Researcher: An aspartate followed by two glycines, in a strand of the target, is the feature that stands out at this site. What is the target, and what faces that aspartate?

Modeller: The target is a bacterial DUF2314 domain-containing protein, possibly one domain of a longer chain. The binder is a nanobody, and an arginine in its CDR3 faces the aspartate. Nothing here has been tested at the bench: the structures, like every effect on binding, are a model's predictions.

Researcher: These are the two chains, each numbered sequentially from its first residue rather than by an antibody scheme.

Target sequence: MKKKNILKFPTQNDSFPFFKEILENGYHVFSMENAKVPDYYPSKFPDYPGVDVQHLHIGDVITIRVFFRIGSSQHVRADGGYLDLEVEHIEGETVFGVILTRLPKELPLQAGDSLEIYPDEILYKSQMTEH

Starting nanobody: EVQLVESGGGVVQPGGSLRLSCVASRITLRRRVMAWYRQTPGNQRDWLATIFSNGNTNYADSVKGRFTVSRDNAKNTVYLQMNSLRPEDTALYYCRDEQSFYWGQGTLVTVSS

Computed backbone of the complex, before any changes:
């Protein structure tokens, strides 16, 4: 399996809180609210429209961004991409989605896994269910 | 595995235009989140533009109004139209499939007199 090219994040600056989550969980779901906190992430990201959870329905496809841990335990790095999830159910503002995106087998998330997603992590609604 | 091939780079004078192409194989680009980046020697790759699964686009401030990302599903191709080019736009330009984590090999753009 070929290694993927990555966006380089500083691996030697532990002041970025998302590195703790990457180390503990193997992945981190991007949060638009965290992106407003100075120095939470090591780089700038696109502005995303977000969603109003009150307008989401079961079966809708939403998009999130996930960073995965790569590299050795001494030099943790992250590479991220966008995942599509199908909404399974909603409790209050919490969305439970099933990953639709196929991912490399070595990653800790796979298509078919269920994720608990908060409103500030949902970047946009990818598409409505079509007929 | 996904393969992405960029083309359309070259030498152009300041104020000129170029259109870059990114052709994919082994995936259909329809509804994929695709992005363009560029890199100068010694620096990280800079994000430029994204075309999202719903067709919406977003741009970095440095290129907003000058660059346009688009997709042609029939040709399985993503484009970057670059207008009003400046010397600081000189870089190696990459496309990326933001959902499979694969990159293209890059195409060189040189803007000089």
């Amino acid at each position: 399996m070929k290694k993927k090219n990555i966006l380089k994040f500083p691996t030697q600056n532990d002041s970025f809180p998302f590195f703790k989550e990457i180390l503990e969980n193997g992945y981190h779901v991007f949060s638009m609210e965290n992106a407003k906190v100075p120095d939470y992430y090591p780089s700038k990201f696109p502005d995303y429209p977000g969603v109003d959870v009150q307008h989401l329905h079961i079966g809708d496809v939403i998009t999130i961004r996930v960073f995965f841990r790569i590299g050795s335990s001494q030099h943790v790095r992250a590479d991220g991409g966008y995942l599509d999830l199908e909404v399974e159910h909603i409790e209050g503002e919490t969305v439970f989605g099933v990953i639709l995106t196929r991912l490399p087998k070595e990653l800790p998330l796979q298509a078919g896994d269920s994720l608990e997603i908060y409103p500030d992590e949902i970047l946009y609604k990818s598409q409505m269910t079509e007929h | 595995e996904v393969q992405l091939v960029e083309s359309g780079g070259g030498v152009v004078q300041p104020g000129g235009s170029l259109r870059l192409s990114c052709v994919a194989s082994r995936i259909t680009l329809r509804r994929r989140v695709m992005a363009w980046y560029r890199q100068t020697p010694g620096n990280q790759r800079d994000w430029l533009a994204t075309i999202f699964s719903n067709g919406n686009t977003n741009y970095a401030d440095s290129v907003k109004g000058r660059f346009t990302v688009s997709r042609d599903n029939a040709k399985n191709t993503v484009y970057l139209q670059m207008n009003s080019l400046r010397p600081e736009d000189t870089a190696l330009y990459y496309c990326r499939d933001e959902q499979s984590f694969y990159w293209g090999q890059g195409t060189l753009v040189t803007v000089s007199s």

The aspartate is target Asp79, followed by Gly80 and Gly81. The starting nanobody is the current lead until a variant beats it. What does Y102R do, in CDR3, where binder Tyr102 has no steady target contact?

Modeller: The mutation is predicted to be deleterious, so Tyr102 stays. The model can't place Arg102 with confidence, and as the tyrosine had no steady partner to lose, the contacts don't explain the result.

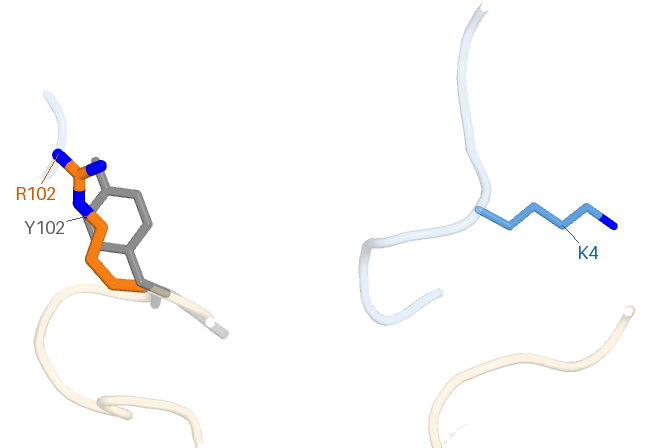
Y102R in close-up near target Lys4, with the old side chain in gray, the new one in orange and the target in blue. Each close-up shows one of several predicted models, with close polar atoms joined by dashes; some don't hold up in repeat predictions, and the text doesn't count them.

Researcher: In CDR2, binder Asn54 rests against target Tyr124. What about N54R?

Modeller: Predicted affinity decreases, and the current lead is unchanged. Arg54 has no reliable modelled position. Arginine is bulkier than asparagine and charged, which may suit the spot beside Tyr124 poorly.

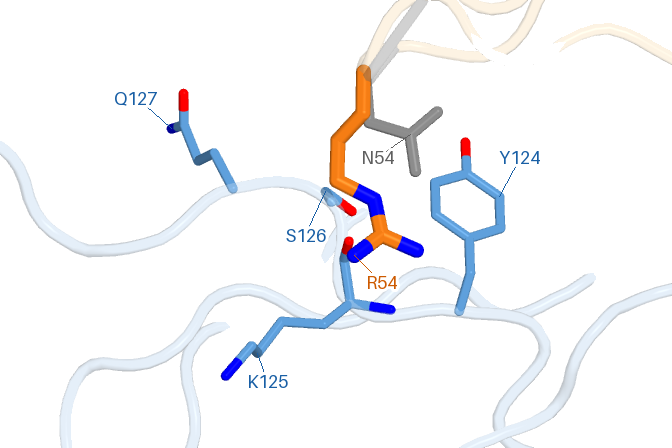
N54R laid onto the earlier design's pose, with target Tyr124, Lys125, Ser126 and Gln127.

Researcher: Now the arginine itself. Binder Arg96 forms a salt bridge with target Asp79 and hydrogen-bonds to the backbone of Gly80. What happens with R96T?

Modeller: This variant is predicted to bind less well than the current lead, so Arg96 remains. Thr96 isn't placed confidently, but threonine carries no charge and can't form a salt bridge with Asp79. That is the likely reason.

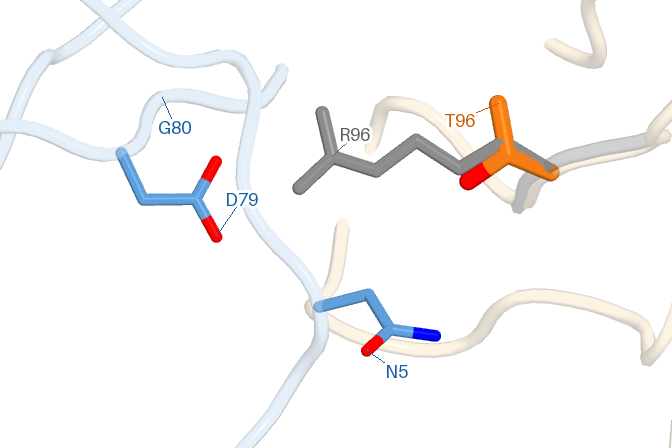
R96T laid onto the earlier design's pose, with target Asn5, Asp79 and Gly80.

Researcher: Binder Phe101, also in CDR3, packs against target Phe68, Asp79, Gly80, Gly81 and Leu103. How does F101P fare?

Modeller: It is predicted to be deleterious, and Phe101 is kept. The model is unsure where Pro101 goes. Proline is smaller and has no aromatic ring, so it probably can't fill the same space.

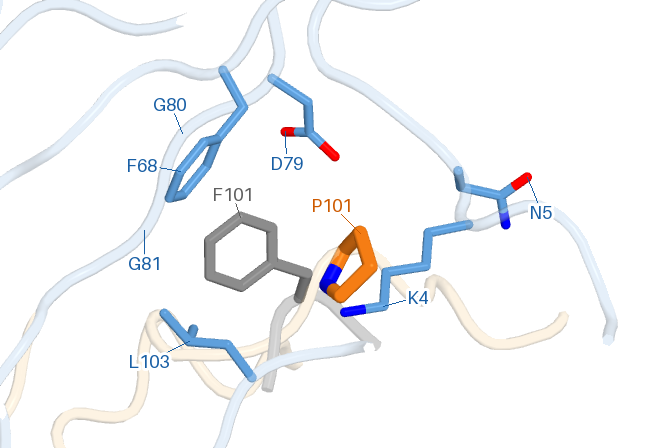
F101P laid onto the earlier design's pose, with target Phe68, Asp79, Gly80, Gly81 and Leu103 among the residues drawn.

Researcher: Binder Glu98 pairs backbone to backbone with target Tyr82, and also packs against it. What does E98N do?

Modeller: Predicted affinity decreases here too, and Glu98 stays. Asn98 lacks a dependable pose. Asparagine is shorter and uncharged, so it may cover Tyr82 less well, though asparagine also has a backbone that could pair, and the cause remains uncertain.

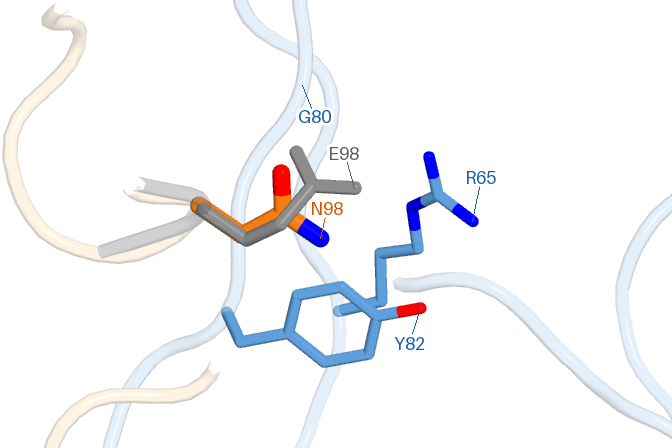
E98N laid onto the earlier design's pose, with target Arg65, Gly80 and Tyr82.

Researcher: Back to Phe101, with the same partners as before. Leucine is greasy and larger than proline. What about F101L?

Modeller: The model expects weaker binding, so the phenylalanine is retained. Leu101 has no confident placement either. Leucine keeps the hydrophobic character but loses the ring, which suggests that greasiness alone isn't enough.

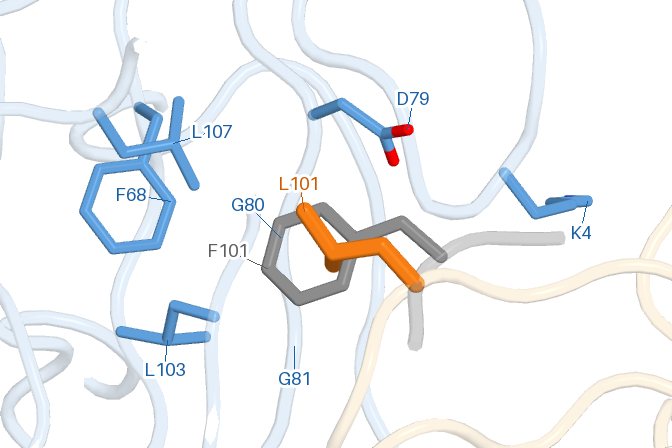
F101L beside target Phe68, Gly80, Gly81, Leu103 and Leu107, among others.

Researcher: In CDR1, binder Val33 packs against target Tyr82. What is the effect of V33I?

Modeller: V33I is predicted to be beneficial, and it joins the current lead. Ile33 still packs against Tyr82, and its slightly larger hydrophobic side chain may cover the ring better. Elsewhere, the unchanged binder Arg30 gains a modelled salt bridge with target Glu130, which may also contribute.

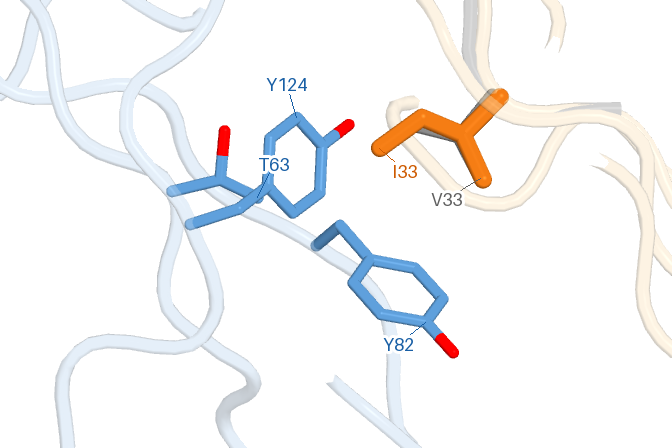
V33I with target Thr63, Tyr82 and Tyr124.

Researcher: Position 102 again, where Tyr102 still has no steady target contact. How about Y102V?

Modeller: Predicted affinity increases, and Val102 is carried forward alongside Ile33. Valine has no steady target contact either, so the contacts offer no explanation.

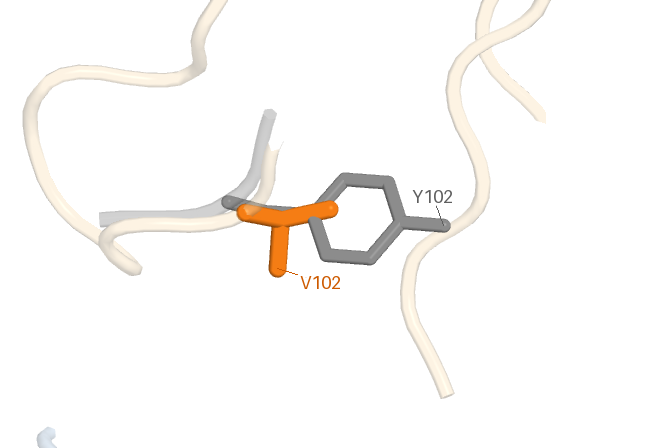
Y102V in close-up, with no target residue near enough to be drawn.

Researcher: Its neighbour in CDR3 is binder Ser100, which only grazes target Pro104. What does S100Q do?

Modeller: It is predicted to be strongly deleterious, and Ser100 stays. Yet the Gln100 side chain gains a hydrogen bond to the backbone of target Arg102, and binder Gln99 now packs against Thr101. The whole pose shifts as well. That shift may carry a cost, but the listed contacts don't show one.

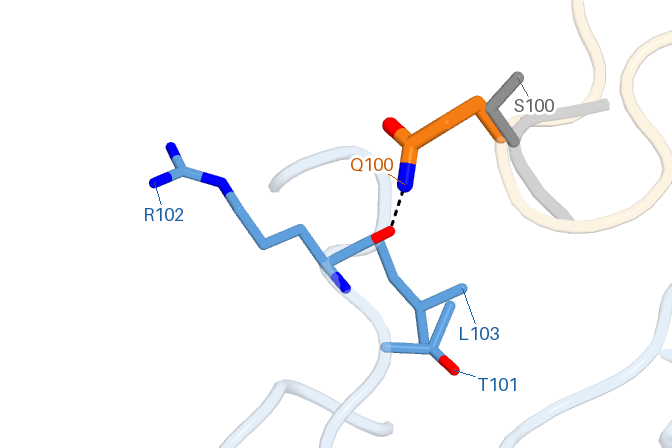
S100Q with target Thr101, Arg102 and Leu103.

Researcher: Consider a double variant, N54A/F101L. In the current lead, Asn54 packs against target Tyr124, and Phe101 against Phe68, Gly80, Gly81 and Leu107.

Modeller: The predicted loss is large, and neither mutation is adopted. Neither new side chain has a trustworthy pose. Both are smaller than the ones they replace, so lost packing is a plausible cause. The pair can't divide the blame, although F101L alone was already predicted to be harmful in an earlier lead.

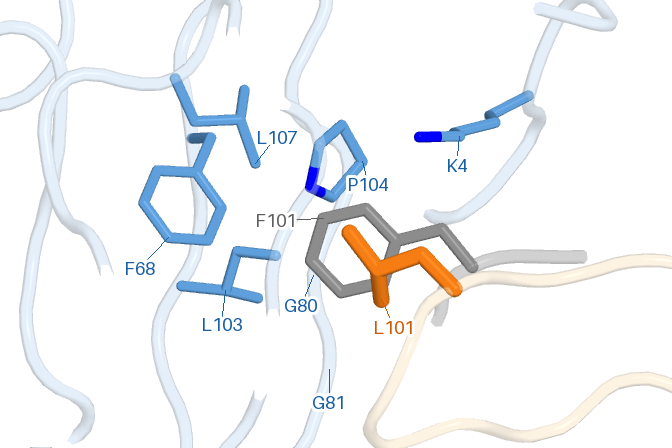
The F101L part of the double variant, with target Phe68, Gly80, Gly81, Leu103 and Leu107 among the residues drawn.

Researcher: What if S100Q comes with a change in CDR2, as N58G/S100Q? Binder Asn58 packs against target Pro46 and hydrogen-bonds to the backbone of Asp47, while Ser100 only grazes Pro104.

Modeller: Together they are predicted to be beneficial, and both enter the current lead. Gly58 merely brushes Pro46, Gln100 hydrogen-bonds to the backbone of Arg102, and binder Trp47 now also packs against Phe45. S100Q alone looked much worse in the same background, so its effect seems to depend on position 58. Perhaps the smaller glycine leaves room for a better fit, but N58G hasn't been examined alone.

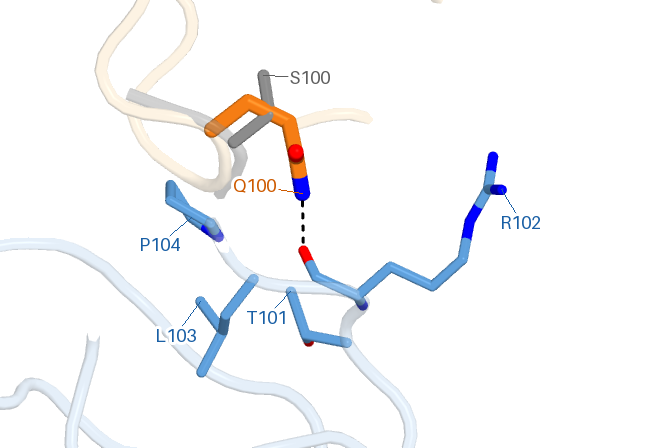
The S100Q part of the double variant, with target Thr101, Arg102, Leu103 and Pro104.

Researcher: With Gln100 now in the lead and bonded to the Arg102 backbone, what does Q100L do?

Modeller: The variant is predicted to be deleterious, so Gln100 stays. Leu100 makes only slight contact with Arg102 and Pro104. Its side chain is nonpolar and can't replace the hydrogen bond, which probably accounts for the loss.

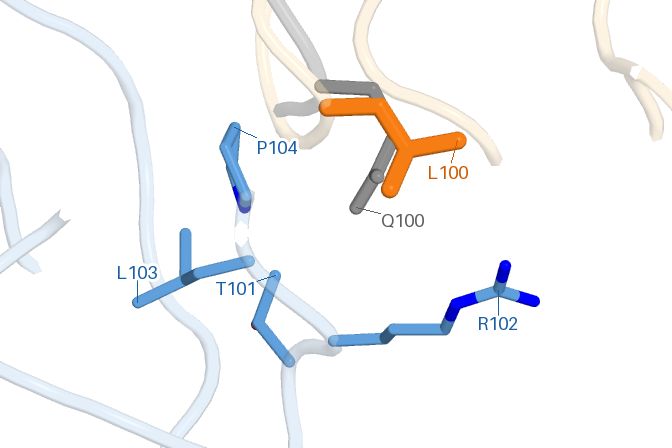
Q100L with target Thr101, Arg102, Leu103 and Pro104.

Researcher: Now a triple variant, R31N/R32N/R96K. Binder Arg31, in CDR1, packs against target Gln127. Its neighbour Arg32 has no steady contact, and Arg96 holds Asp79 and the Gly80 backbone.

Modeller: Predicted affinity increases, and all three mutations are carried forward. Lys96 keeps both the salt bridge and the hydrogen bond, as its positive charge allows, while Asn31 and Asn32 have no steady contacts. The pose shifts: Ser53 and Asn54 lose their contacts with Tyr124, while Phe101 regains Asp79 and Leu103, and binder Trp103 hydrogen-bonds to Asp79. The firmer hold around Asp79 may outweigh the losses, but no single mutation can take the credit.

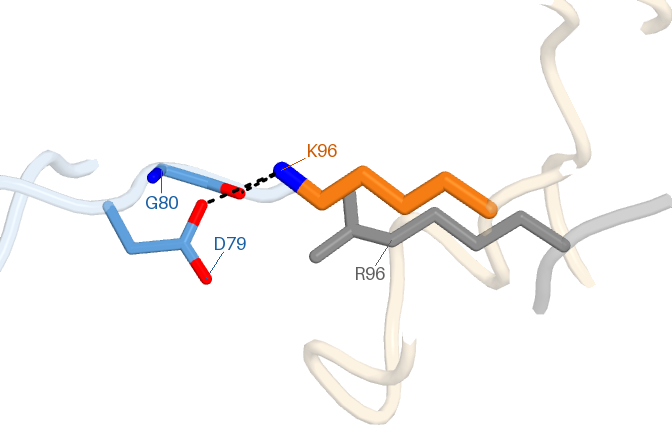
The R96K part of the triple variant, with target Asp79 and Gly80.

Researcher: What about K96P/F101S? Lys96 makes the contacts just described, and Phe101 now packs against Phe68, Asp79, Gly80, Gly81, Leu83 and Leu103.

Modeller: This pair is predicted to be strongly deleterious, and the current lead stands. Neither replacement is placed with confidence. Proline has no charge for Asp79, and serine is small and polar where a large ring had packed. Either change could do harm, and the pair doesn't separate them.

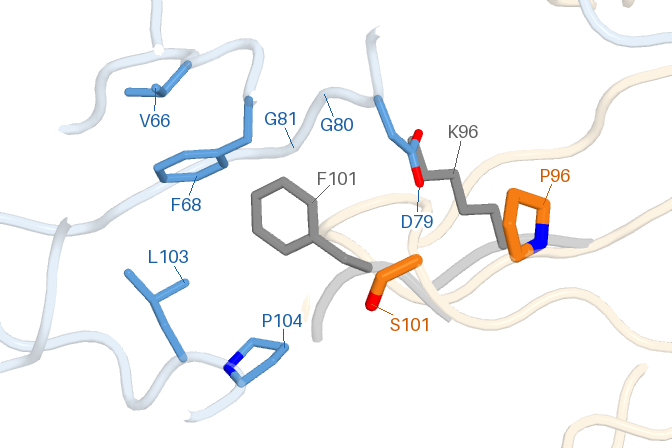
K96P/F101S laid onto the earlier design's pose, with target Phe68, Asp79, Gly80, Gly81 and Leu103 among the residues drawn.

Researcher: And F101V, starting from the same Phe101 contacts?

Modeller: A large drop in affinity is predicted, so Phe101 stays. Val101 keeps only Asp79 and Gly80. Binder Glu98 gains a salt bridge with target Arg65, but that evidently doesn't compensate in the model. Valine is probably too small to reach the rest of the pocket.

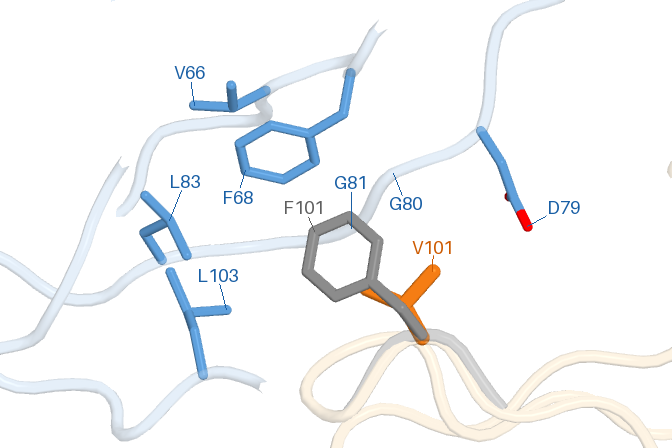
F101V with target Phe68, Asp79, Gly80, Gly81, Leu83 and Leu103 among the residues drawn.

Researcher: Which design leads overall?

Modeller: The one carrying V33I/Y102V/N58G/S100Q/R31N/R32N/R96K. It is predicted to bind far better than the starting nanobody, with a confidently modelled interface.

Final nanobody: EVQLVESGGGVVQPGGSLRLSCVASRITLRNNIMAWYRQTPGNQRDWLATIFSNGNTGYADSVKGRFTVSRDNAKNTVYLQMNSLRPEDTALYYCKDEQQFVWGQGTLVTVSS

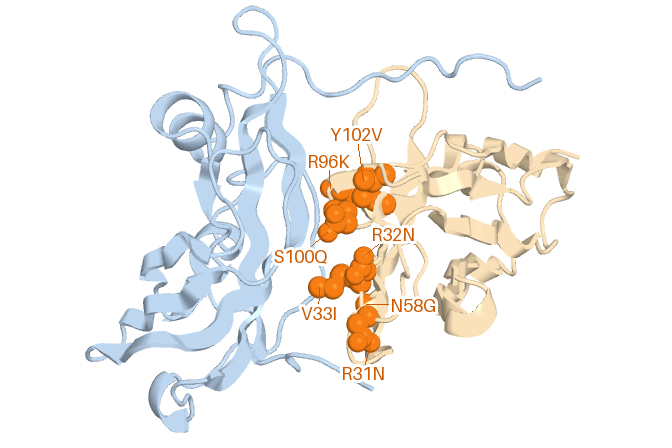
The whole final complex, with the target in pale blue, the binder in pale orange and the side chains that differ from the start as orange spheres.

Researcher: So what does this target want from a binder?

Modeller: The predictions favor a positive charge at binder position 96 to meet Asp79. Arginine and lysine both serve, while uncharged threonine looks worse, as does proline in a pair. Position 101 calls for phenylalanine: leucine, proline and valine each look worse alone, and serine does in a pair.

Against Tyr82, they favor isoleucine at 33 and glutamate rather than asparagine at 98. Phe52 and Gln99 also touch Tyr82, but neither has been varied.

Glutamine at 100 is favored only alongside glycine at 58, and leucine there is worse. Valine is preferred at 102, without a contact to explain it. Arginine at 54 is best avoided, though the final design does without that residue's packing on Tyr124. Asparagines at 31 and 32 are acceptable within the triple variant, but their separate effects are unknown.